Antibody Fv variants against a Microbacteriaceae Fe-S oxidoreductase

Target, an Fe-S oxidoreductase from Microbacteriaceae: MRLGTRWAFGSVPPVSVPAEMRERIAAAETAFTGDGANRHWTLTWLEGRPIAELDDGTVVRDTIVDAHDADEDW

Starting Fv, with heavy (HC) and light (LC) chains each numbered sequentially: VH: EVQLVQSGAEVKKPGSSVKVSCKASGGFSSFDNISWVRQAPGQGLEWMGAIFLIFGTANYAQKFQGRVTITADESTSTAYMELSSLRSEDTAVYYCARNNLMKGENDYWGQGTLVTVSS VL: NFMLTQPHSVSESPGKTVTISCTRSSGSIGSDEVQWYQQRPGSAPTTVIYEDSNRASGVPDRFSGSIDSSSNSASLTISGLKTEDEADYYCQSSDVEKYKAIFGGGTKLTVL

Predicted complex (target, then binder):
């Protein structure tokens, strides 16, 4: 099942994307150095927290950071 | 092409459990989710829950919370759905469905597994 | 959670056009993507429309999906109906914040 939201790189994120993540998504897009064509973001929710992922593996989380999230580099 | 192959039909008694398997012939991606959907005879599709492989966590429809467990074994590319405390109204065809949200693709469905609950 | 309401059945003649509605009970239809599935008798469901309006691979272009925010509904439209289109059709959307998929009740399409 499609359990999340998907939008194109460079387009306005859907209304379901939390406001505090929008600046971080824009910053990640500005820093992006790949081919830029036909890339997409996804929004999913894990344990009540939103996670945005670009199809290159770039991850944006909400602005609330605990010690575990800040050090996760799997 | 990706194909999902489910375990065979089962006949169960009320109060028992059933565990249905779903193997992906092309393997799983960490961005896959595997949903379980059932269909009682003559009825519509009913979503039971899903597992997200990147997180290794499952989420369930409220109706099944406490009775269903969804797991995956990435080494064998197999997902499982276990339904406990079976009743006659749990008689249905059980489907697995795979989606990779990152690829903007359609779902892939297994062939279905008939579970019959009778005394 | 929200509900998705579909007509129980629709029928139409070969060569004609049919539209199957899918109305969302609360929240905006545009907030979450809508999928459409076809299920022929005795078969597993297959996707015909994903992400509101995209046809799945191998689906004829006579199948189309659309969203109408004014009626808070999605629609599956099948033009040039063929007897092989006789099937059950389900809309599906998600409550993405709660990780839950929601199906409509299904619509039986009969082709005369």
């Amino acid at each position: 099942m499609r359990l999340g939201t998907r939008w194109a790189f460079g387009s306005v994120p859907p209304v379901s994307v939390p406001a505090e993540m929008r600046e971080r998504i824009a910053a990640a897009e500005t820093a992006f150095t790949g081919d830029g064509a036909n890339r997409h973001w996804t929004l999913t929710w894990l344990e009540g927290r939103p996670i945005a992922e670009l199809d290159d593996g770039t991850v944006v989380r909400d602005t609330i950071v605990d010690a575990h999230d800040a050090d996760e580099d799997w | 092409e990706v194909q999902l192959v489910q375990s065979g039909a089962e006949v169960k008694k009320p109060g028992s459990s059933v565990k249905v398997s779903c193997k992906a012939s092309g393997g799983f991606s960490s961005f896959d989710n595997i949903s379980w959907v059932r269909q009682a005879p003559g009825q519509g599709l009913e979503w039971m829950g899903a597992i997200f492989l990147i997180f290794g966590t499952a989420n369930y429809a409220q109706k099944f919370q406490g009775r269903v467990t969804i797991t995956a074994d990435e080494s064998t590319s197999t997902a499982y759905m276990e339904l406990s405390s079976l009743r006659s109204e749990d008689t249905a065809v059980y489907y697995c469905a795979r989606n990779n949200l990152m690829k903007g693709e359609n779902d892939y469905w297994g062939q279905g597994t008939l579970v019959t609950v009778s005394s | 959670n929200f509900m998705l309401t579909q007509p129980h059945s629709v029928s139409e003649s070969p060569g004609k056009t049919v539209t199957i509605s899918c109305t969302r009970s609360s929240g905006s239809i545009g907030s979450d993507e809508v999928q459409w599935y076809q299920q022929r008798p005795g078969s597993a469901p297959t996707t015909v429309i994903y992400e509101d309006s995209n046809r799945a691979s191998g689906v004829p272009d006579r199948f189309s999906g659309s969203i109408d925010s004014s009626s808070n509904s999605a629609s599956l439209t099948i033009s040039g109906l063929k007897t092989e289109d006789e099937a059950d059709y389900y809309c599906q959307s998600s409550d993405v914040e709660k990780y839950k998929a929601i199906f409509g009740g299904g619509t039986k399409l009969t082709v005369l």

All structures and changes in binding described here are computational predictions, and none has been checked by experiment.

1. The first round tests HC D107T in CDR-H3. The starting design, which serves as the baseline, cannot be placed reliably on the target, so HC Asp107 has no assignable partners. Predicted binding is reduced. The variant's placement is also uncertain, and no contact explains the cost of trading a carboxylate for a neutral, branched side chain.

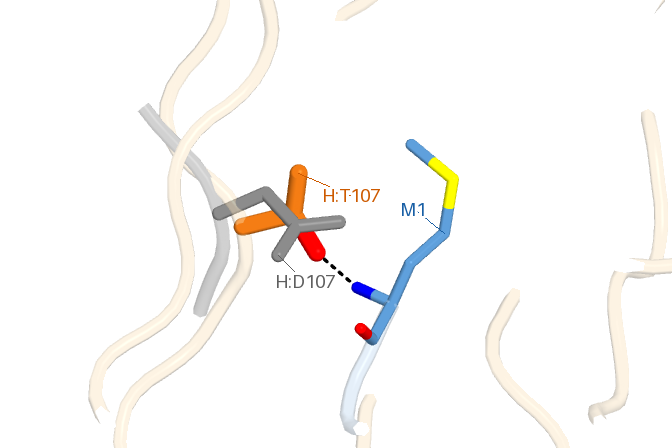
HC D107T near target Met1, with the old binder laid onto the new pose, the old side chain in gray, the new one in orange and the target in blue. Each close-up shows one of several predicted models, with close polar atoms joined by dashes; the description keeps to bonds found in a majority of the models.

2. LC Y50D replaces a framework tyrosine, whose contacts are unknown, with a small acidic residue. Computed binding stays about the same, and the baseline is kept. The binding mode remains unresolved, so the result says little about what this position needs.

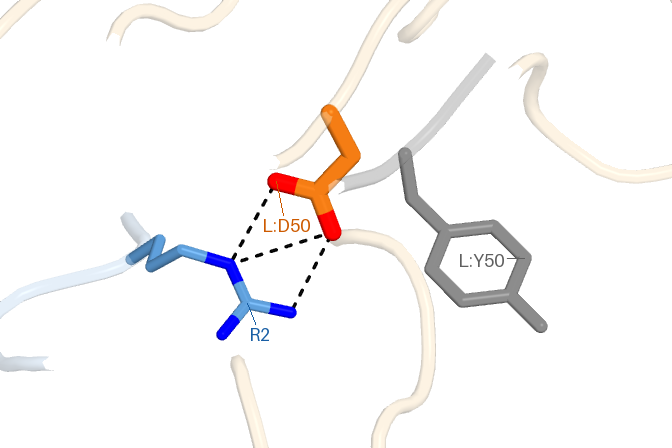
LC Y50D, shown with target Arg2.

3. HC N33S in CDR-H1 is combined with LC E97S in CDR-L3, again without known partners for the original residues. The pair is predicted to destabilize the complex and is dropped. No dependable structure emerges, and the loss cannot be assigned to either serine.

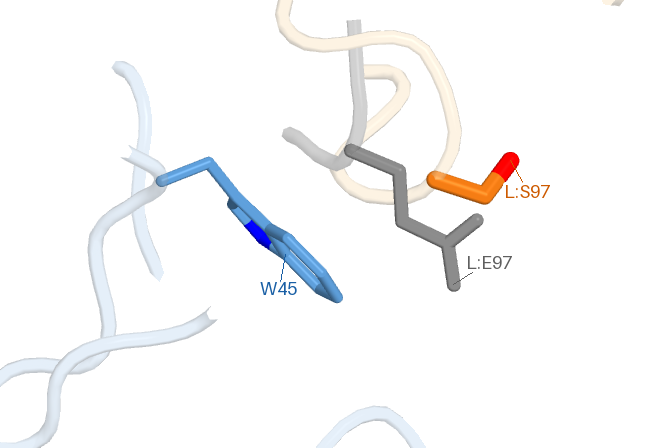
LC E97S, shown with target Trp45.

4. HC N99W puts a bulky indole in place of a CDR-H3 asparagine whose contacts are undefined. Computed binding goes down, so the asparagine stays. The model is too uncertain to show why.

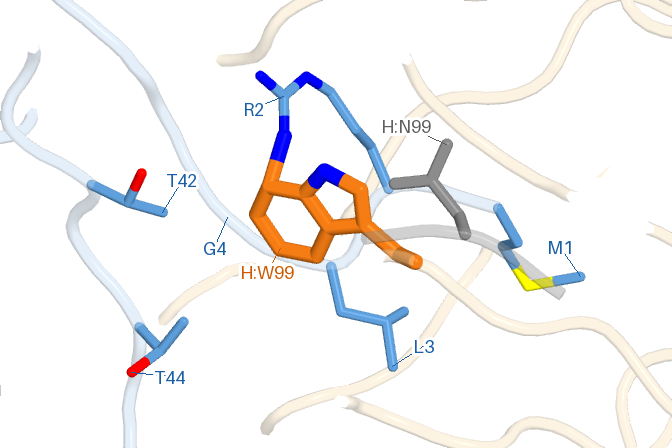
HC N99W with target Met1 to Gly4, Thr42 and Thr44.

5. HC F31H exchanges a CDR-H1 phenylalanine, also without assignable contacts, for a smaller, polar ring. Predicted binding is improved, and the variant becomes the baseline. The Fv now takes a well-defined position on the target, with HC His31 hydrogen bonded to target Glu53. An imidazole can donate a hydrogen bond to a carboxylate where a phenyl ring cannot, which probably helps to settle this orientation.

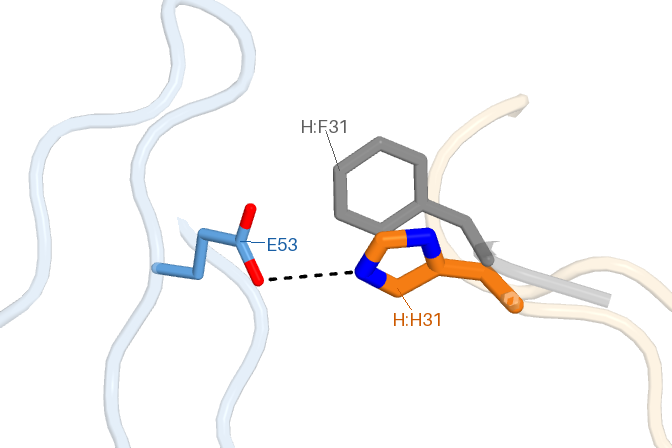
HC F31H beside target Glu53.

6. HC S35M alters a CDR-H1 serine that lies against target Met1 and hydrogen bonds to its backbone. The mutation is predicted to destabilize the complex greatly and is not kept. The Fv no longer has a clear placement. Methionine lacks the hydroxyl and takes more room, so it plausibly both removes the bond and crowds the first residue of the target.

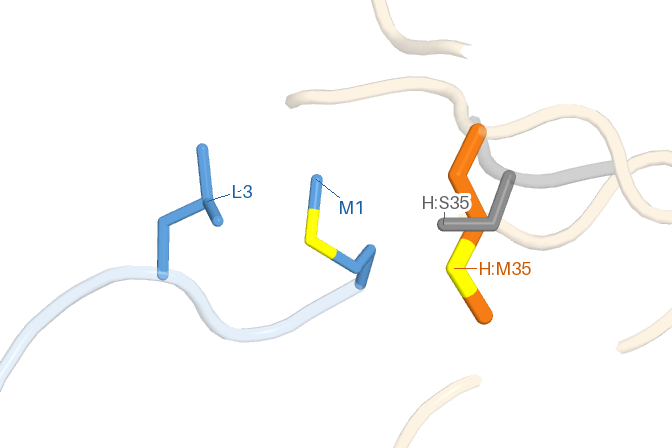
HC S35M with target Met1 and Leu3.

7. This round pairs HC D107S with LC E51L in CDR-L2. In the baseline, HC Asp107 touches target Met1 and hydrogen bonds to its backbone, while LC Glu51 rests against target Arg2 and forms salt bridges with Arg2 and Arg6. Predicted binding is essentially unchanged, and neither mutation is retained. HC Ser107 keeps the hydrogen bond without the packing, and LC Leu51 still touches Arg2 but forms no salt bridges. HC Leu101 shifts from target Gly4 to Arg2 and Leu3 and gains a backbone hydrogen bond to Thr42, while the bonds from HC Ser35 to Met1 and from the HC Glu105 backbone to Arg2 disappear. These gains and losses may offset one another.

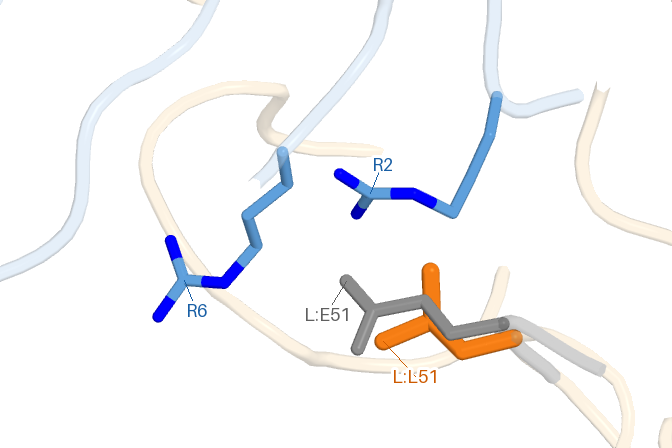
LC E51L with target Arg2 and Arg6.

8. HC L101H in CDR-H3 is tested with LC A101F in CDR-L3. The leucine contacts target Gly4, Thr5 and Thr42, and the alanine contacts target Met1. Computed binding falls, leaving the baseline as it is. New contacts cannot be read with any certainty. Histidine may substitute poorly for an aliphatic surface, or phenylalanine may be too large beside Met1, but the round does not separate these possibilities.

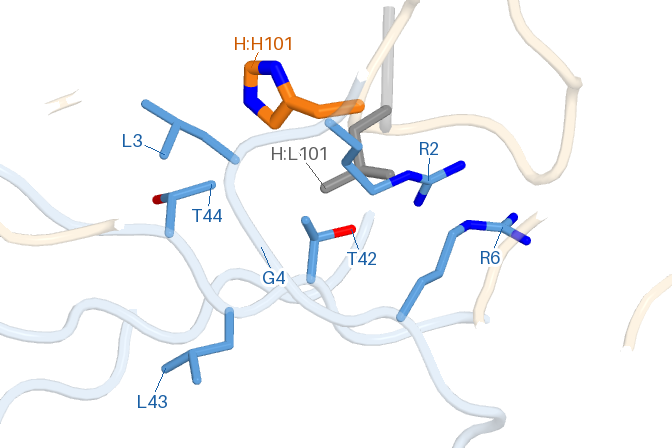
HC L101H with target Arg2 to Gly4, Arg6 and Thr42 to Thr44.

9. LC S94W enlarges a CDR-L3 serine that only grazes target Arg2 and Leu3. Predicted binding is sharply reduced, and the serine is kept. The variant has no well-defined binding mode. A light contact need not mean there is space to fill, and the indole probably does not fit beside this stretch of the target.

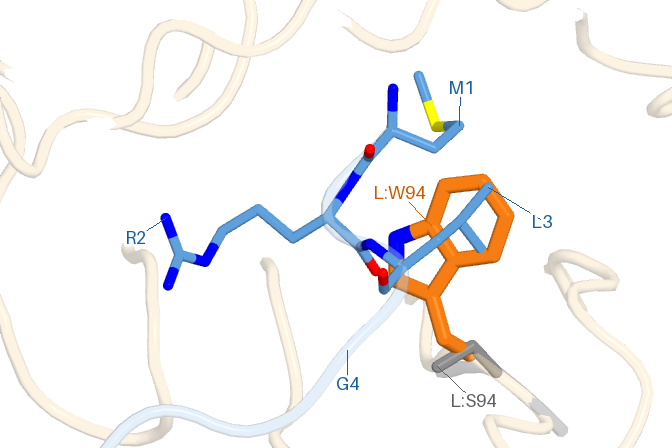
LC S94W with target Met1 to Gly4, the variant laid onto the earlier design's pose.

10. HC S35Y returns to the serine that touches target Met1 and bonds to its backbone. Computed binding goes down, and the mutation is discarded. As in round 6, the placement of the Fv becomes uncertain. Both results suggest a site with room only for a small residue, although size alone does not explain why methionine fares worse than tyrosine.

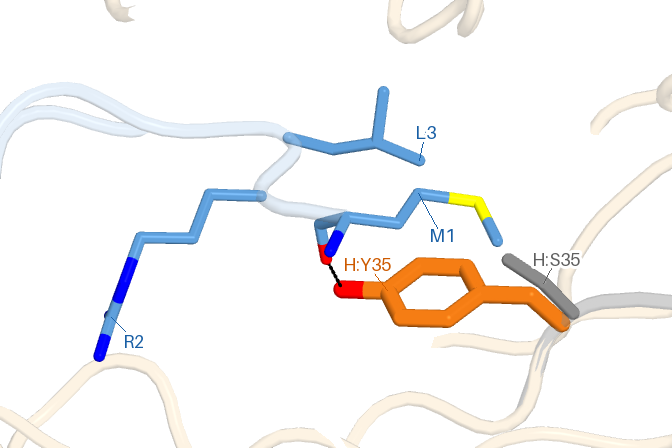
HC S35Y with target Met1, Arg2 and Leu3.

11. LC Y99Q replaces a CDR-L3 tyrosine that sits against target Leu3, Thr44 and Trp45. The mutation is predicted to stabilize the complex substantially and enters the baseline. LC Gln99 keeps the Trp45 contact and hydrogen bonds to the Leu3 backbone, and LC Val96 now reaches Trp45 as well. The slimmer, flexible amide likely satisfies a backbone polar group while letting the loop settle closer to the target tryptophan.

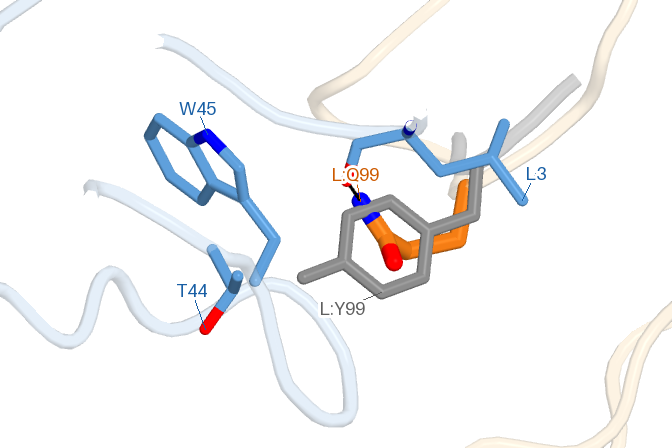
LC Y99Q with target Leu3, Thr44 and Trp45.

12. LC S31N changes a CDR-L1 serine in marginal contact with target Ser16. There is no appreciable change in predicted binding, and the baseline stands. LC Asn31 brushes target Val15 as well as Ser16, but these peripheral contacts seem too slight to matter.

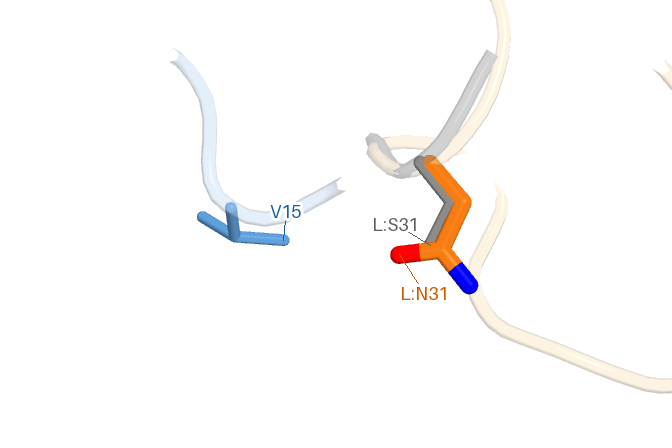
LC S31N near target Val15.

13. HC D107E lengthens the aspartate that contacts target Met1 and hydrogen bonds to its backbone. Computed binding holds roughly level, so the aspartate remains. HC Glu107 preserves both interactions, and a backbone hydrogen bond to target Arg2 passes from HC Glu105 to HC Gly104. The loop appears to absorb the extra methylene with a small adjustment.

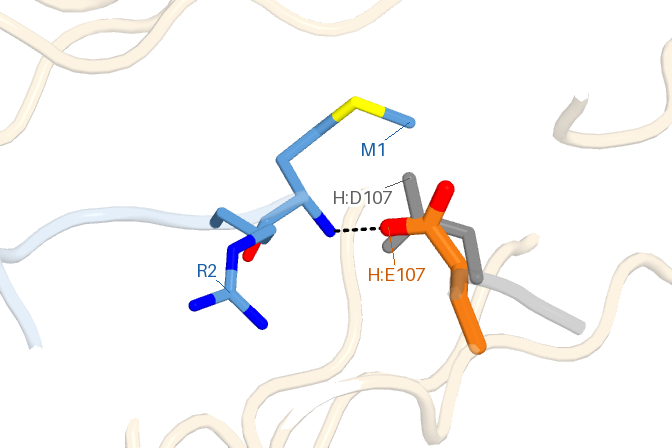
HC D107E with target Met1 and Arg2.

14. HC N33I in CDR-H1 is combined with HC F55Y in CDR-H2. The asparagine hydrogen bonds to the backbone of target Met1, and the phenylalanine lies against target Leu46 and Ile51. Predicted binding is greatly improved, and both mutations are carried forward. HC Ile33 gives up the hydrogen bond for close contact with target Arg2 and Leu3. HC Tyr55 retains the hydrophobic contacts, and also touches and hydrogen bonds to target Thr44. Elsewhere, HC Val37 meets Met1, and the backbones of HC Asn100 and Leu101 bond to Arg2. The HC Glu105 backbone bond to Arg2 is lost, as are the contacts of LC Gln35 with Arg2 and HC Leu101 with target Gly4. Closer packing around the target's first residues and the added hydroxyl could both contribute, but neither mutation is tested alone.

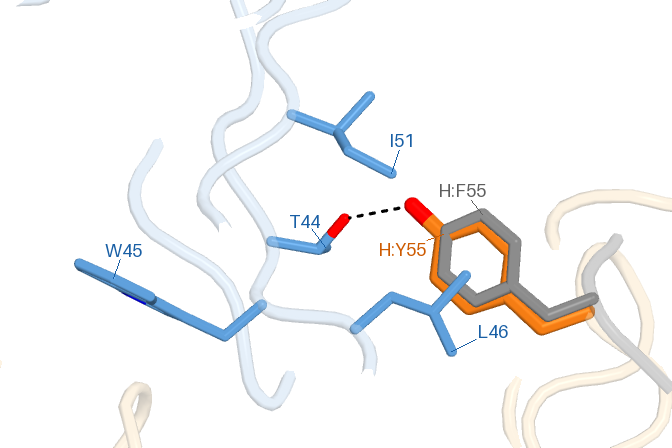
HC F55Y with target Thr44, Trp45, Leu46 and Ile51.

15. HC K103S shortens a CDR-H3 lysine whose backbone hydrogen bonds to target Arg2. Predicted binding is about the same, and the mutation is not adopted. HC Ser103 makes the same bond, although HC Tyr55 loses its packing against target Thr44. An interaction made through the main chain presumably depends little on the lysine side chain.

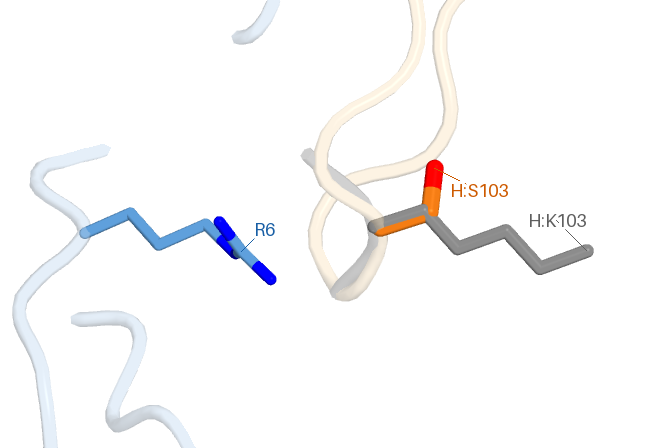
HC K103S near target Arg6.

The best design in the series is that of round 14, which carries HC F31H, N33I and F55Y together with LC Y99Q. Its predicted binding is far better than that of the starting Fv, and its interface is modelled with confidence.

Final sequence: VH: EVQLVQSGAEVKKPGSSVKVSCKASGGFSSHDIISWVRQAPGQGLEWMGAIFLIYGTANYAQKFQGRVTITADESTSTAYMELSSLRSEDTAVYYCARNNLMKGENDYWGQGTLVTVSS VL: NFMLTQPHSVSESPGKTVTISCTRSSGSIGSDEVQWYQQRPGSAPTTVIYEDSNRASGVPDRFSGSIDSSSNSASLTISGLKTEDEADYYCQSSDVEKQKAIFGGGTKLTVL

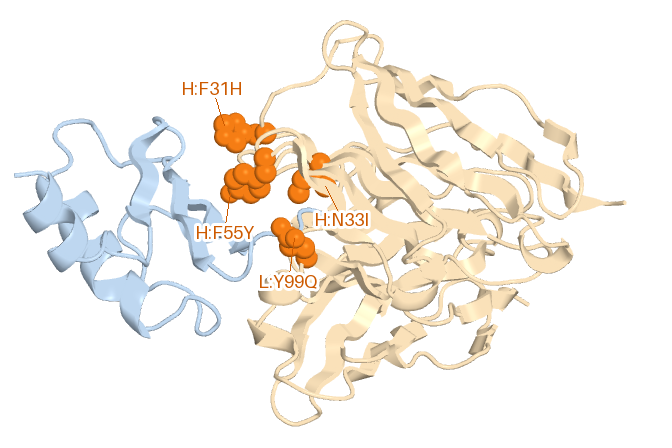
The whole final complex, with the target in pale blue, the binder in pale orange and side chains that differ from the start as orange spheres.

The predictions favor a binder that encloses the target's first residues between its two chains. Target Met1 is surrounded by HC Ser35, Val37, Asn99 and Trp109 and by LC Gln92, Ala101 and Phe103. Its backbone bonds to HC Asp107, where glutamate serves about equally well. Target Arg2 receives backbone hydrogen bonds from CDR-H3 and salt bridges from LC Glu33 and Glu51, the latter also reaching target Arg6. Acidic residues suit these arginines, although round 7 suggests that the charge at LC 51 can be compensated for. Target Leu3 meets the hydrophobic side chains of HC Ile33, HC Phe52 and LC Val96.

Along the target's strands, the models favor side chains that combine packing with a hydrogen bond. Histidine at HC 31 pairs with target Glu53, and tyrosine at HC 55, assessed only together with HC Ile33, bonds to target Thr44 while covering Leu46 and Ile51. HC Leu101 and Met102 supply nonpolar contact around target Thr42. At LC 99, glutamine is preferred to tyrosine, and in the final model it bonds to the backbone of target Trp45 instead of Leu3.

The predictions chiefly disfavor added bulk near target Met1 to Leu3: methionine or tyrosine at HC 35, tryptophan at LC 94 and, with less structural support, tryptophan at HC 99. The pair HC L101H and LC A101F also lowers computed binding, as do HC D107T and the pair HC N33S and LC E97S in the starting background. Overall, the favored binder keeps small residues where the start of the target chain appears to need room and offers polar partners to the neighboring strands.